# Antibody Fv design against a mannitol-specific IIBC component

The target is the mannitol-specific phosphotransferase system IIBC component of *Actinomadura luteofluorescens*, possibly a single domain of it.

Target (residues written without a prefix): MNGKDIRKLVIACDAGMGSSVMLAGQLRKALRKQDVAVEHTPVDAIPADADVVVCHTGLAARARRGAGGTPVIPFEVYLGDPAVDRLVKAIKDGGEVDA

Starting Fv (heavy chain H:, light chain L:, each numbered sequentially): VH: EVKLHQSGAELVNPGASVKISCKAPGYDFTQYMMEWVKQRPGHGLEWIGEIDPEVGWTNYNEKFKDKATFTADTSSNTAYMQLSSLTSDDSAVYYCAKQSYYYWGQGTTVTVSS VL: DIELTQSPSSMYASLGERVTITCKASQDISGDVNWFQQKPGKSPKTLIYHTDRLKDGVPSRFSGSGSGQDYSLIISSLEFEDMGIYYCLQLKNDPVTFGGGTKLELK

Co-folded model of the target and the binder:
């Protein structure tokens, strides 16, 4: 999937995680000029219309079970993670999005 | 489709403030920034700024940072723009927009009396 | 700020004519261009986003093209309902900026 075709980015999280709200805000800020919806959901409730899923590495196996064929991009750190930065660049500039 | 419903026309005195509302569908409200635009006859369109309705981050055009204040209320799916210290130059039609201007509100006319 | 210069500022055209409206940016905007139509007393109606992507429900006679600094909106065969003012806007840099508009009138 080319990053320019991403319309919906979903952060998959555990319940009660304020960090996911803050990450959603950071991604929405970074992508504010792109036509991309940014939302967060519980890892067990990933919507079927998600084009890409972002989650902490500890949730990746669960996210992949719930994501269908949707790419899952795991991260280690909430700020400055290279995988998240590569995803943002692919969305802005175009490029393949790989799990 | 997505309908952005703005509050009605305002007639206000110089020096006063006005608060314009823009309501979006709940399923769409926090997914995108809310944008605000000014249109005056003969002056074209000007970007005022934007707000993240979930986290409250705002980004203002430098020209409007002392004029406009954005807020949002996720419980009512409504974004607000307050315009302060009104002058005749603030008489315009004001629009909200979402999804990178894919959707536009119907506009709110503000008239600042003499 | 990125300036957008639309050409022409106004034009007359006949029904069935091919109409081309241009938008030139003061610097490269990498395809981050939308086009919208505004009829008198009405709100803007988006036609094209990201250079050449047609908004759902917009007639296929509308198309967009361009790259770098040079962008065009094309109406392949003018219809009566296409009268109005057409604007481009850029989403590359803050502040978001708009073209001056192109008024399209029936000949």
């Amino acid at each position: 999937m080319n990053g320019k075709d991403i319309r919906k980015l979903v952060i998959a999280c555990d319940a009660g995680m304020g960090s996911s709200v803050m990450l959603a805000g950071q991604l929405r800020k970074a992508l504010r000029k792109q036509d991309v919806a940014v939302e967060h959901t519980p890892v067990d409730a990933i919507p079927a219309d998600a084009d890409v899923v972002v989650c902490h590495t500890g949730l990746a196996a669960r996210a992949r079970r719930g994501a269908g064929g949707t790419p899952v991009i795991p991260f280690e750190v909430y700020l400055g993670d290279p995988a998240v930065d590569r995803l943002v660049k692919a969305i802005k500039d175009g490029g393949e999005v790989d799990a | 489709e997505v309908k952005l419903h703005q509050s009605g026309a305002e007639l206000v005195n110089p020096g006063a403030s006005v608060k314009i509302s823009c309501k979006a569908p709940g399923y769409d409200f926090t997914q995108y920034m809310m944008e605000w635009v000014k249109q005056r006859p003969g002056h074209g369109l000007e970007w005022i700024g934007e707000i993240d309705p979930e986290v409250g981050w705002t980004n203002y055009n430098e020209k409007f940072k002392d004029k406009a204040t954005f807020t949002a209320d996720t419980s009512s799916n409504t974004a607000y723009m307050q315009l302060s210290s009104l002058t005749s130059d603030d008489s315009a039609v004001y629009y909200c927009a979402k999804q990178s201007y894919y959707y536009w509100g119907q506009g709110t006319t503000v008239t600042v009396s003499s | 700020d990125i300036e957008l210069t639309q050409s022409p500022s106004s034009m007359y055209a006949s029904l069935g004519e091919r109409v081309t409206i241009t938008c030139k940016a003061s610097q490269d905007i990498s395809g981050d261009v939308n086009w919208f139509q505004q009829k008198p007393g009405k709100s803007p109606k988006t036609l094209i986003y990201h250079t050449d992507r047609l908004k759902d429900g917009v007639p296929s006679r509308f198309s967009g093209s361009g790259s770098g600094q040079d962008y065009s909106l094309i109406i392949s065969s003018l219809e009566f309902e296409d009268m109005g003012i057409y604007y481009c806007l850029q989403l590359k840099n803050d502040p978001v900026t708009f073209g001056g508009g192109t008024k399209l009138e029936l000949k």

All structures and binding effects here, however believable, are computed rather than measured.

## Trial 1

The substitutions are H:aspartate 52 to lysine and L:arginine 53 to glutamine. H:Asp52, in CDR-H2, forms a salt bridge with Arg28; L:Arg53 bonds to Asp5 and the Lys4 backbone but sits near the like-charged Arg7.

The predicted effect is strongly negative against the starting design. No reliable pose emerges, possibly because lysine repels Arg28.

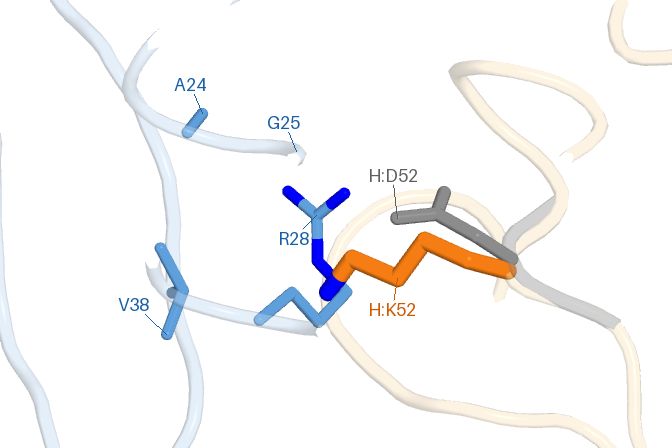
H:aspartate 52 to lysine, overlaid on the earlier pose near Gly25 and Arg28, with the old side chain gray, the new orange and the target blue. Dashes in these pictures mark polar contacts in a single prediction; the text counts only contacts that most of the models share.

## Trial 2

H:aspartate 52 to tyrosine replaces the acid facing Arg28, and L:asparagine 93 to threonine alters a residue grazing Lys33.

The predicted effect is again strongly negative, with the pose uncertain. Tyrosine is uncharged, so the trouble may be losing the acid itself.

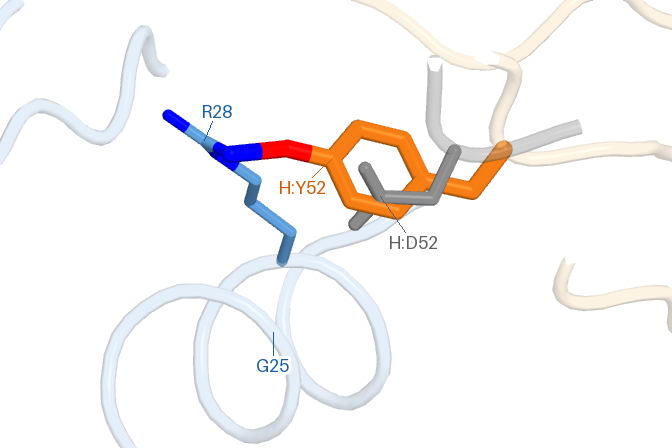
H:aspartate 52 to tyrosine, beside Gly25 and Arg28.

## Trial 3

This trial pairs H:methionine 33 to phenylalanine with H:tyrosine 102 to lysine. The methionine rests against Arg32, and the tyrosine only brushes Asp35.

The predicted effect is positive, and both carry forward. H:Phe33 spans Arg28, Lys29 and Arg32, whose long side chains suit a flat ring. H:Lys102 pairs with Asp35 as H:Gln99 lets go, and H:Glu50 gains a salt bridge to Lys33. Either substitution could be responsible.

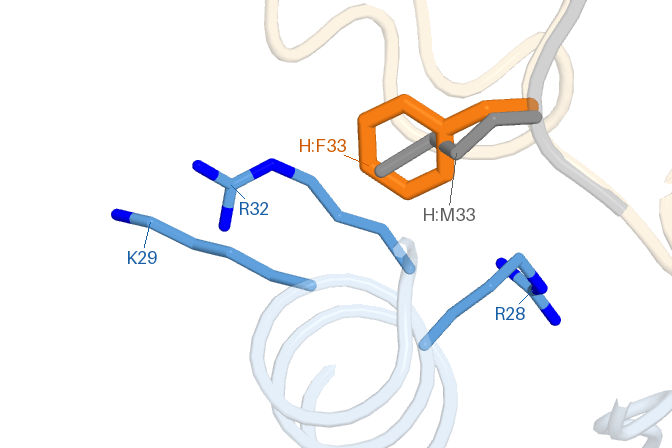
H:methionine 33 to phenylalanine, with Arg28, Lys29 and Arg32.

## Trial 4

The substitutions are H:aspartate 52 to leucine, H:valine 55 to leucine and L:arginine 53 to glutamate. The old residues respectively pair with Arg28, touch Gly25 and lie near Arg7.

A large negative effect is predicted, without a dependable pose. Leucine cannot balance Arg28's charge, which may outweigh any relief near Arg7.

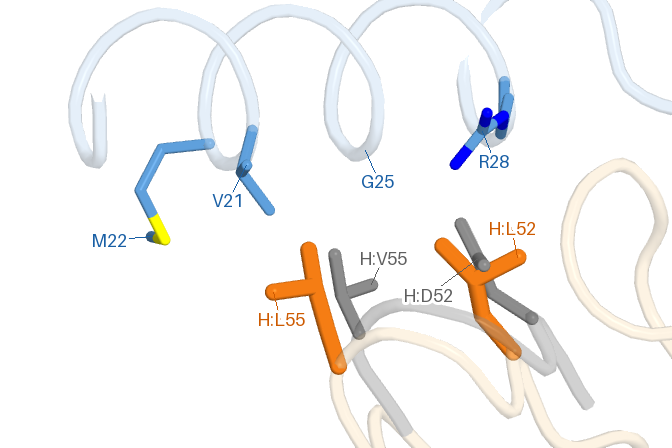
H:aspartate 52 to leucine and H:valine 55 to leucine, near Val21, Gly25 and Arg28.

## Trial 5

H:tyrosine 32 to isoleucine joins H:glutamate 54 to methionine and H:valine 55 to tyrosine. H:Tyr32 covers Val36 and Ala37, bonding to the latter's backbone. H:Glu54 engages Val21, Arg28 and His40, while H:Val55 touches Gly25.

The predicted effect is negative. H:Ile32 lies along Asp35 to Ala37, H:Met54 against Arg28, and H:Tyr55 over Val21, Gly25 and Arg28. This packing probably cannot repay the lost polar bonds, including those of H:Glu54 and the backbone link between H:Gln31 and Val38.

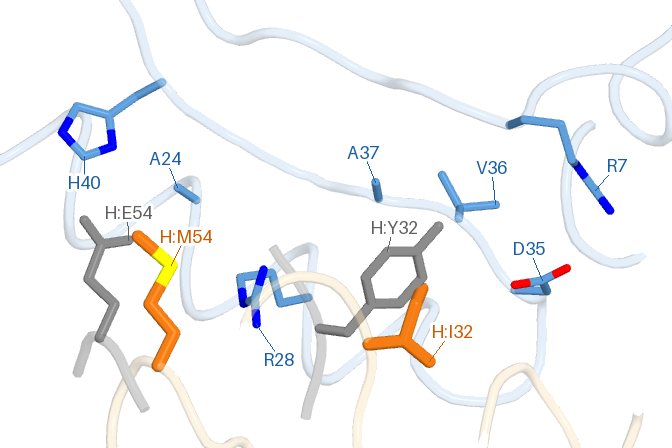
H:tyrosine 32 to isoleucine and H:glutamate 54 to methionine, with Arg28, Val36, Ala37 and His40.

## Trial 6

The sole substitution is L:valine 96 to asparagine, in CDR-L3, where valine just reaches Lys33.

The predicted effect is positive, and the asparagine stays. It hydrogen-bonds to Lys33, although H:Glu50 loses its bridge to that lysine. An amide oxygen likely suits the charged tip better than valine's hydrocarbon does.

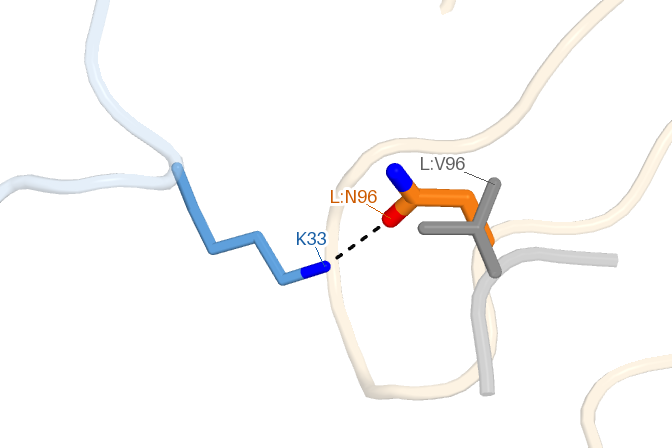
L:valine 96 to asparagine, beside Lys33.

## Trial 7

H:tyrosine 32 to asparagine, H:aspartate 52 to tyrosine and L:leucine 91 to arginine come together. The old residues respectively cover Val36 and Ala37, pair with Arg28 and skim Lys33.

Against the best design so far, the predicted effect is strongly negative, and no convincing pose forms. Removing the acid is again suspect, though arginine might also repel Lys33.

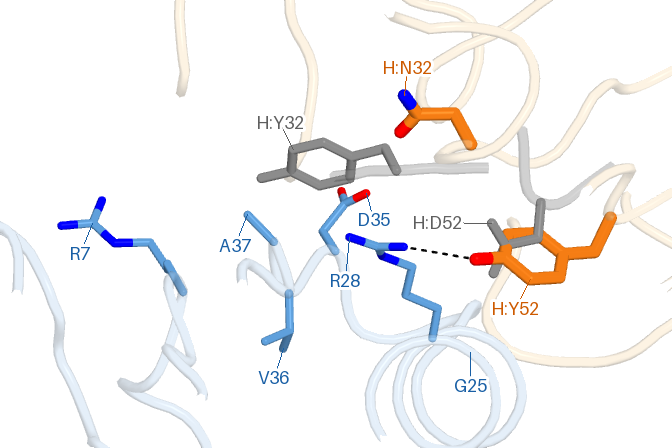
H:aspartate 52 to tyrosine and H:tyrosine 32 to asparagine, near Arg28, Val36 and Ala37.

## Trial 8

The trial combines H:tyrosine 32 to glutamate, L:leucine 91 to phenylalanine and L:asparagine 96 to leucine. The tyrosine lies on Val36 and Ala37; the leucine grazes Lys33, and the asparagine bonds to it.

The predicted effect comes out negative. H:Glu32 touches only Ala37, L:Phe91 stays peripheral, and L:Leu96 makes no lasting contact. New hydrogen bonds from H:Ser100 to Asp35 and the L:Lys92 backbone to Lys33 apparently fail to compensate.

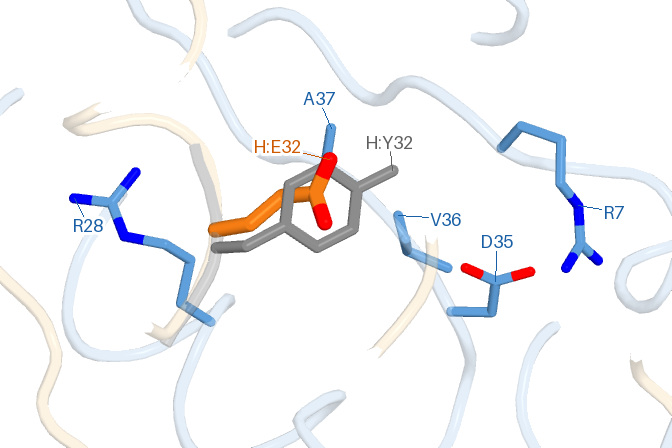
H:tyrosine 32 to glutamate, near Asp35, Val36 and Ala37.

## Trial 9

The substitutions are H:glutamate 50 to aspartate, H:aspartate 52 to tyrosine and L:lysine 92 to tryptophan. The acids pair with Arg32 and Arg28 respectively, while the lysine brushes Lys33.

The predicted effect is large and negative. H:Asp50 bridges Arg32 and Lys33, and L:Trp92 skims the target's Lys92 and Asp93. H:Tyr52 hydrogen-bonds to Arg28, but CDR-H1 loses its backbone bonds to Arg28 and Val38, suggesting that the bulkier ring unsettles that loop.

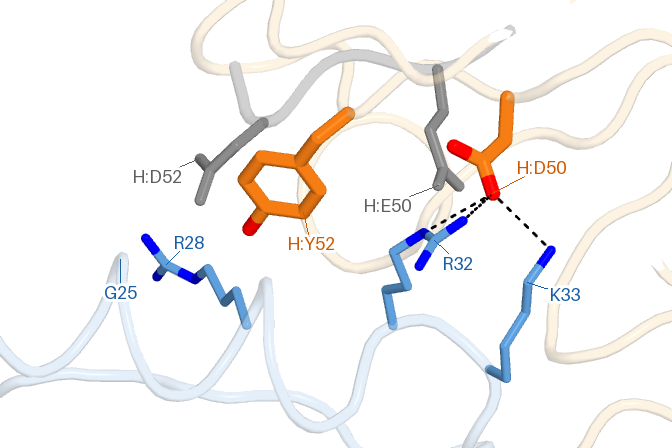
H:aspartate 52 to tyrosine and H:glutamate 50 to aspartate, with Arg28, Arg32 and Lys33.

## Trial 10

H:glutamine 31 to arginine accompanies L:lysine 92 to arginine. The glutamine touches Ala37 and hydrogen-bonds to Glu39, while its backbone binds Arg28 and Val38. The lysine grazes Lys33.

The predicted effect is neutral, and neither is adopted. H:Arg31 keeps the backbone bonds and pairs with Glu39, while L:Arg92 pairs with the target's Asp93. Repulsion between H:Arg31 and Lys8 may offset these gains.

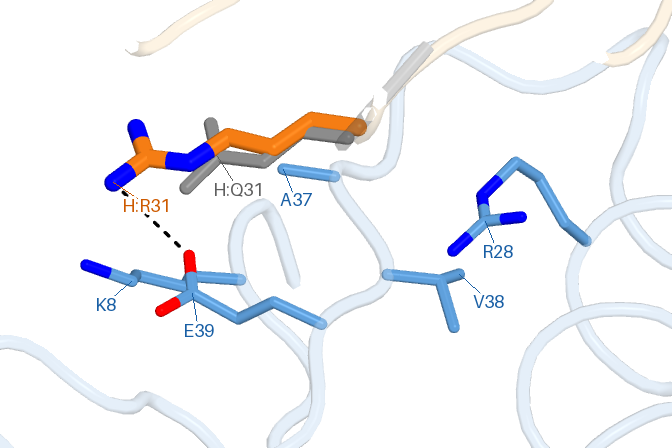
H:glutamine 31 to arginine, with Lys8, Val38 and Glu39.

## Trial 11

Here the substitutions are H:threonine 30 to valine and L:aspartate 94 to glycine. The threonine's backbone bonds to Arg28; the aspartate bridges Arg32 and Lys33.

A negative effect is predicted. H:Val30 preserves the backbone bond, whereas L:Gly94 offers only a backbone bond to Lys33. The missing charge is the likelier cause.

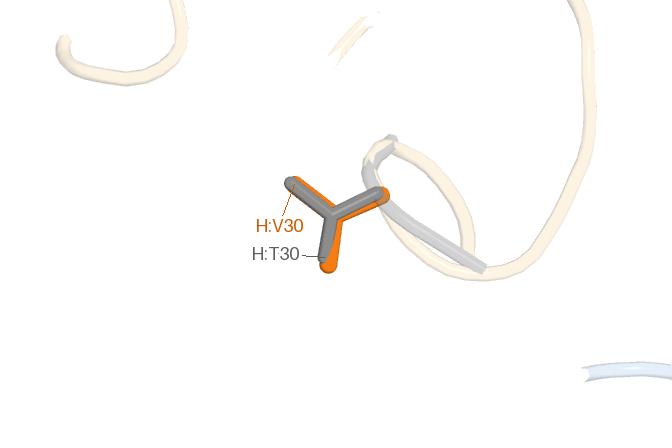
H:threonine 30 to valine, with no target residue near enough to draw.

## Trial 12

H:phenylalanine 33 to methionine is tried with L:asparagine 96 to tyrosine. The ring spans Arg28, Lys29 and Arg32, and the amide bonds to Lys33.

The predicted effect is sharply negative. H:Met33 reaches only Arg32, while L:Tyr96 bonds to Arg32 and leans against Lys33. Reduced packing and the lost bond to Lys33 may both contribute.

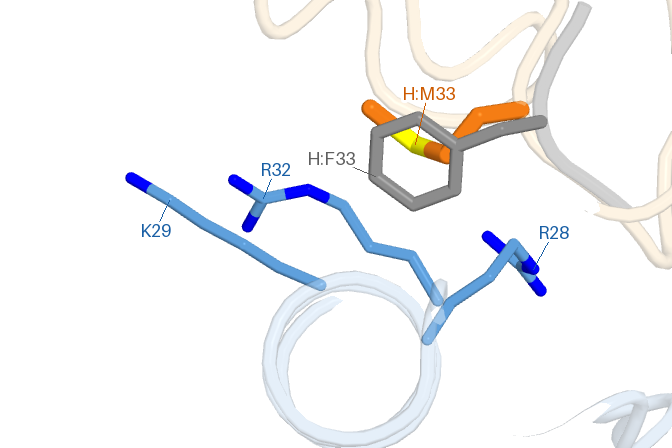
H:phenylalanine 33 to methionine, with Arg28, Lys29 and Arg32.

## Trial 13

The substitutions are H:tyrosine 32 to arginine and H:serine 100 to leucine. The tyrosine covers Val36 and Ala37, bonding to the latter's backbone; the serine, in CDR-H3, touches Asp35.

The predicted effect is positive, so both are retained. H:Arg32 gives up that hydrogen bond but keeps the packing and pairs with Asp35. H:Leu100 extends along Lys33, Gln34 and Asp35. Charge pairing and fuller coverage of this target loop could each help.

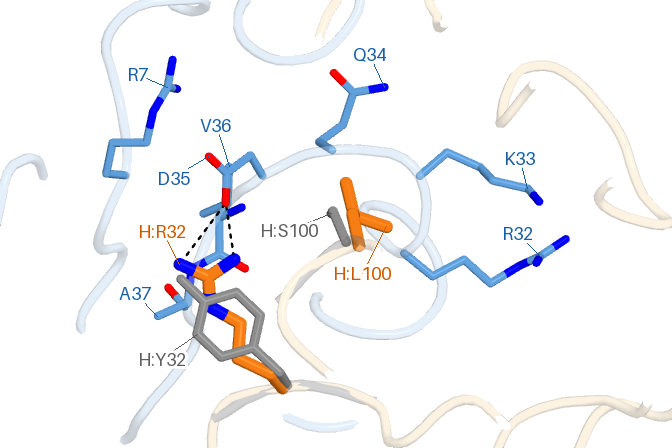
H:tyrosine 32 to arginine and H:serine 100 to leucine, along target residues Lys33 to Ala37.

## Trial 14

This trial makes H:glutamine 31 to asparagine, H:tyrosine 101 to leucine and H:lysine 102 to isoleucine. The glutamine engages Arg28 and the strand from Ala37 to Glu39, the tyrosine has no persistent contact, and the lysine pairs with Asp35.

The predicted effect is positive; all three enter the best design so far. H:Asn31 holds the strand but releases Arg28, H:Leu101 makes no stable contact, and H:Ile102 merely brushes Asp35. H:Gln99 regains Asp35 and H:Glu54 settles against His40, while H:Arg32 leaves Val36 and H:Phe33 leaves Lys29. These mixed shifts do not clearly explain the gain.

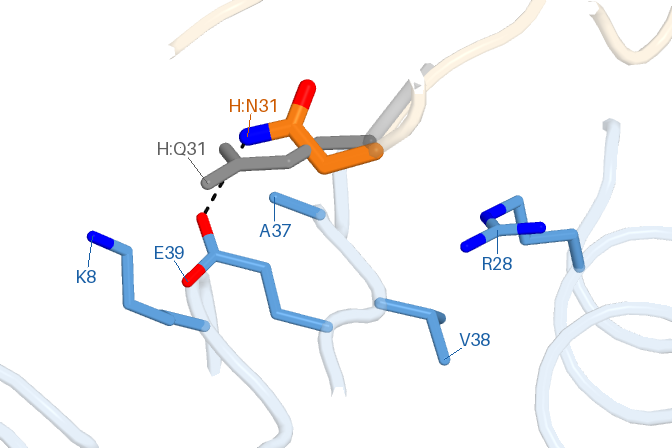
H:glutamine 31 to asparagine, with Arg28, Ala37, Val38 and Glu39.

## Trial 15

H:arginine 32 to glutamate comes with H:tryptophan 57 to phenylalanine and H:asparagine 59 to serine. The arginine pairs with Asp35 and touches Ala37. The tryptophan covers Lys29 and the target's Arg32, which the asparagine grazes.

The predicted effect is strongly negative. H:Glu32 faces the like-charged Asp35, and H:Phe57 covers only Lys29. Repulsion and lost packing probably outweigh the new bond from H:Ser59 to the target's Arg32.

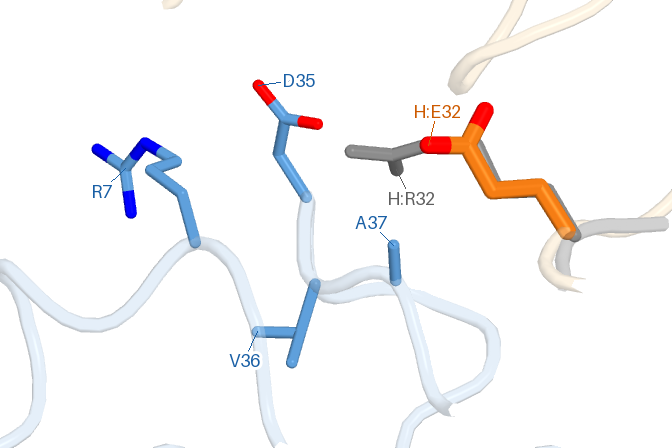
H:arginine 32 to glutamate, near Asp35 and Ala37.

## Trial 16

The substitutions are H:threonine 30 to glutamine and H:leucine 100 to aspartate. The threonine binds Arg28 through its backbone, and the leucine lies along Lys33 to Asp35.

The prediction is a large negative effect. H:Gln30 keeps the backbone bond, but H:Asp100 loses the packing and brings another acid close to Asp35, the more plausible cause.

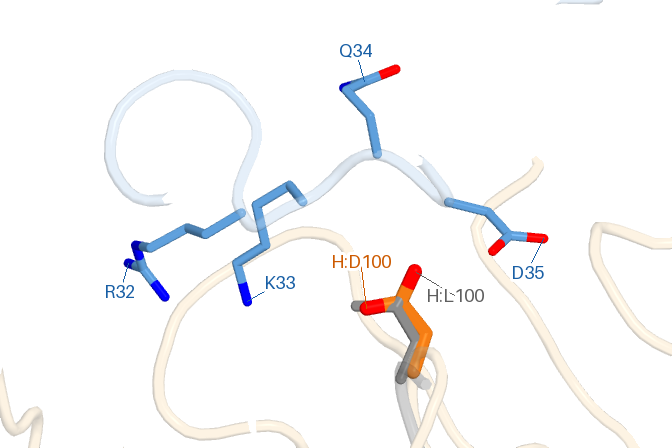
H:leucine 100 to aspartate, with Lys33, Gln34 and Asp35.

## Trial 17

L:aspartate 32 to lysine is paired with L:asparagine 93 to aspartate. The first position has no sustained target contact, and the second skims Lys33.

The predicted effect is neutral, and neither is kept. L:Lys32 bonds to the Lys33 backbone, while L:Asp93 still only grazes that residue. Such peripheral contacts seem to add little.

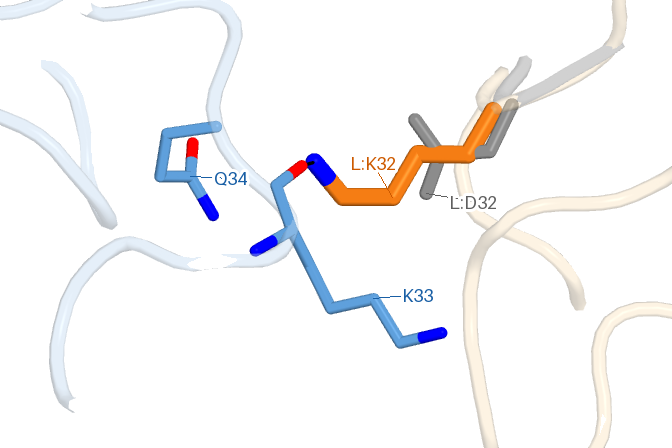
L:aspartate 32 to lysine, near Lys33 and Gln34.

## The best design and what the target favors

The overall best comes from trial 14 and carries H:Asn31, H:Arg32, H:Phe33, H:Leu100, H:Leu101, H:Ile102 and L:Asn96. Its interface is confidently modelled, and the predicted effect relative to the start is strongly positive.

Final Fv: VH: EVKLHQSGAELVNPGASVKISCKAPGYDFTNRFMEWVKQRPGHGLEWIGEIDPEVGWTNYNEKFKDKATFTADTSSNTAYMQLSSLTSDDSAVYYCAKQLLIYWGQGTTVTVSS VL: DIELTQSPSSMYASLGERVTITCKASQDISGDVNWFQQKPGKSPKTLIYHTDRLKDGVPSRFSGSGSGQDYSLIISSLEFEDMGIYYCLQLKNDPNTFGGGTKLELK

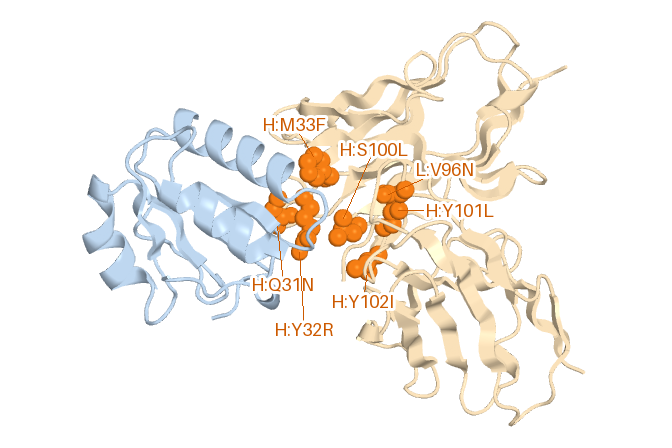
The final complex, with the target pale blue, the binder pale orange and side chains differing from the start as orange spheres.

The predictions favor acids and aromatic rings facing the target's basic stretch from Arg28 to Lys33. H:Asp52 and H:Glu54 pair with Arg28, H:Glu50 with Arg32, and L:Asp94 with Arg32 and Lys33. H:Phe33 and H:Trp57 cover the long basic side chains, and L:Asn96 gives Lys33 a small polar partner, the only gain isolated to one substitution.

Around Asp35, they favor a positive charge at H:32, nonpolar bulk at H:100 and a hydrogen bond from H:Gln99. H:Asn31 holds the neighboring strand through the Val38 backbone and Glu39.

They disfavor acids at H:32 or H:100, smaller side chains at H:33 or H:57, and removing the charge at H:54 or L:94, though these changes all come in combinations. The most consistent warning is H:Asp52: every variant replacing it, always alongside other substitutions, has a strongly negative predicted effect.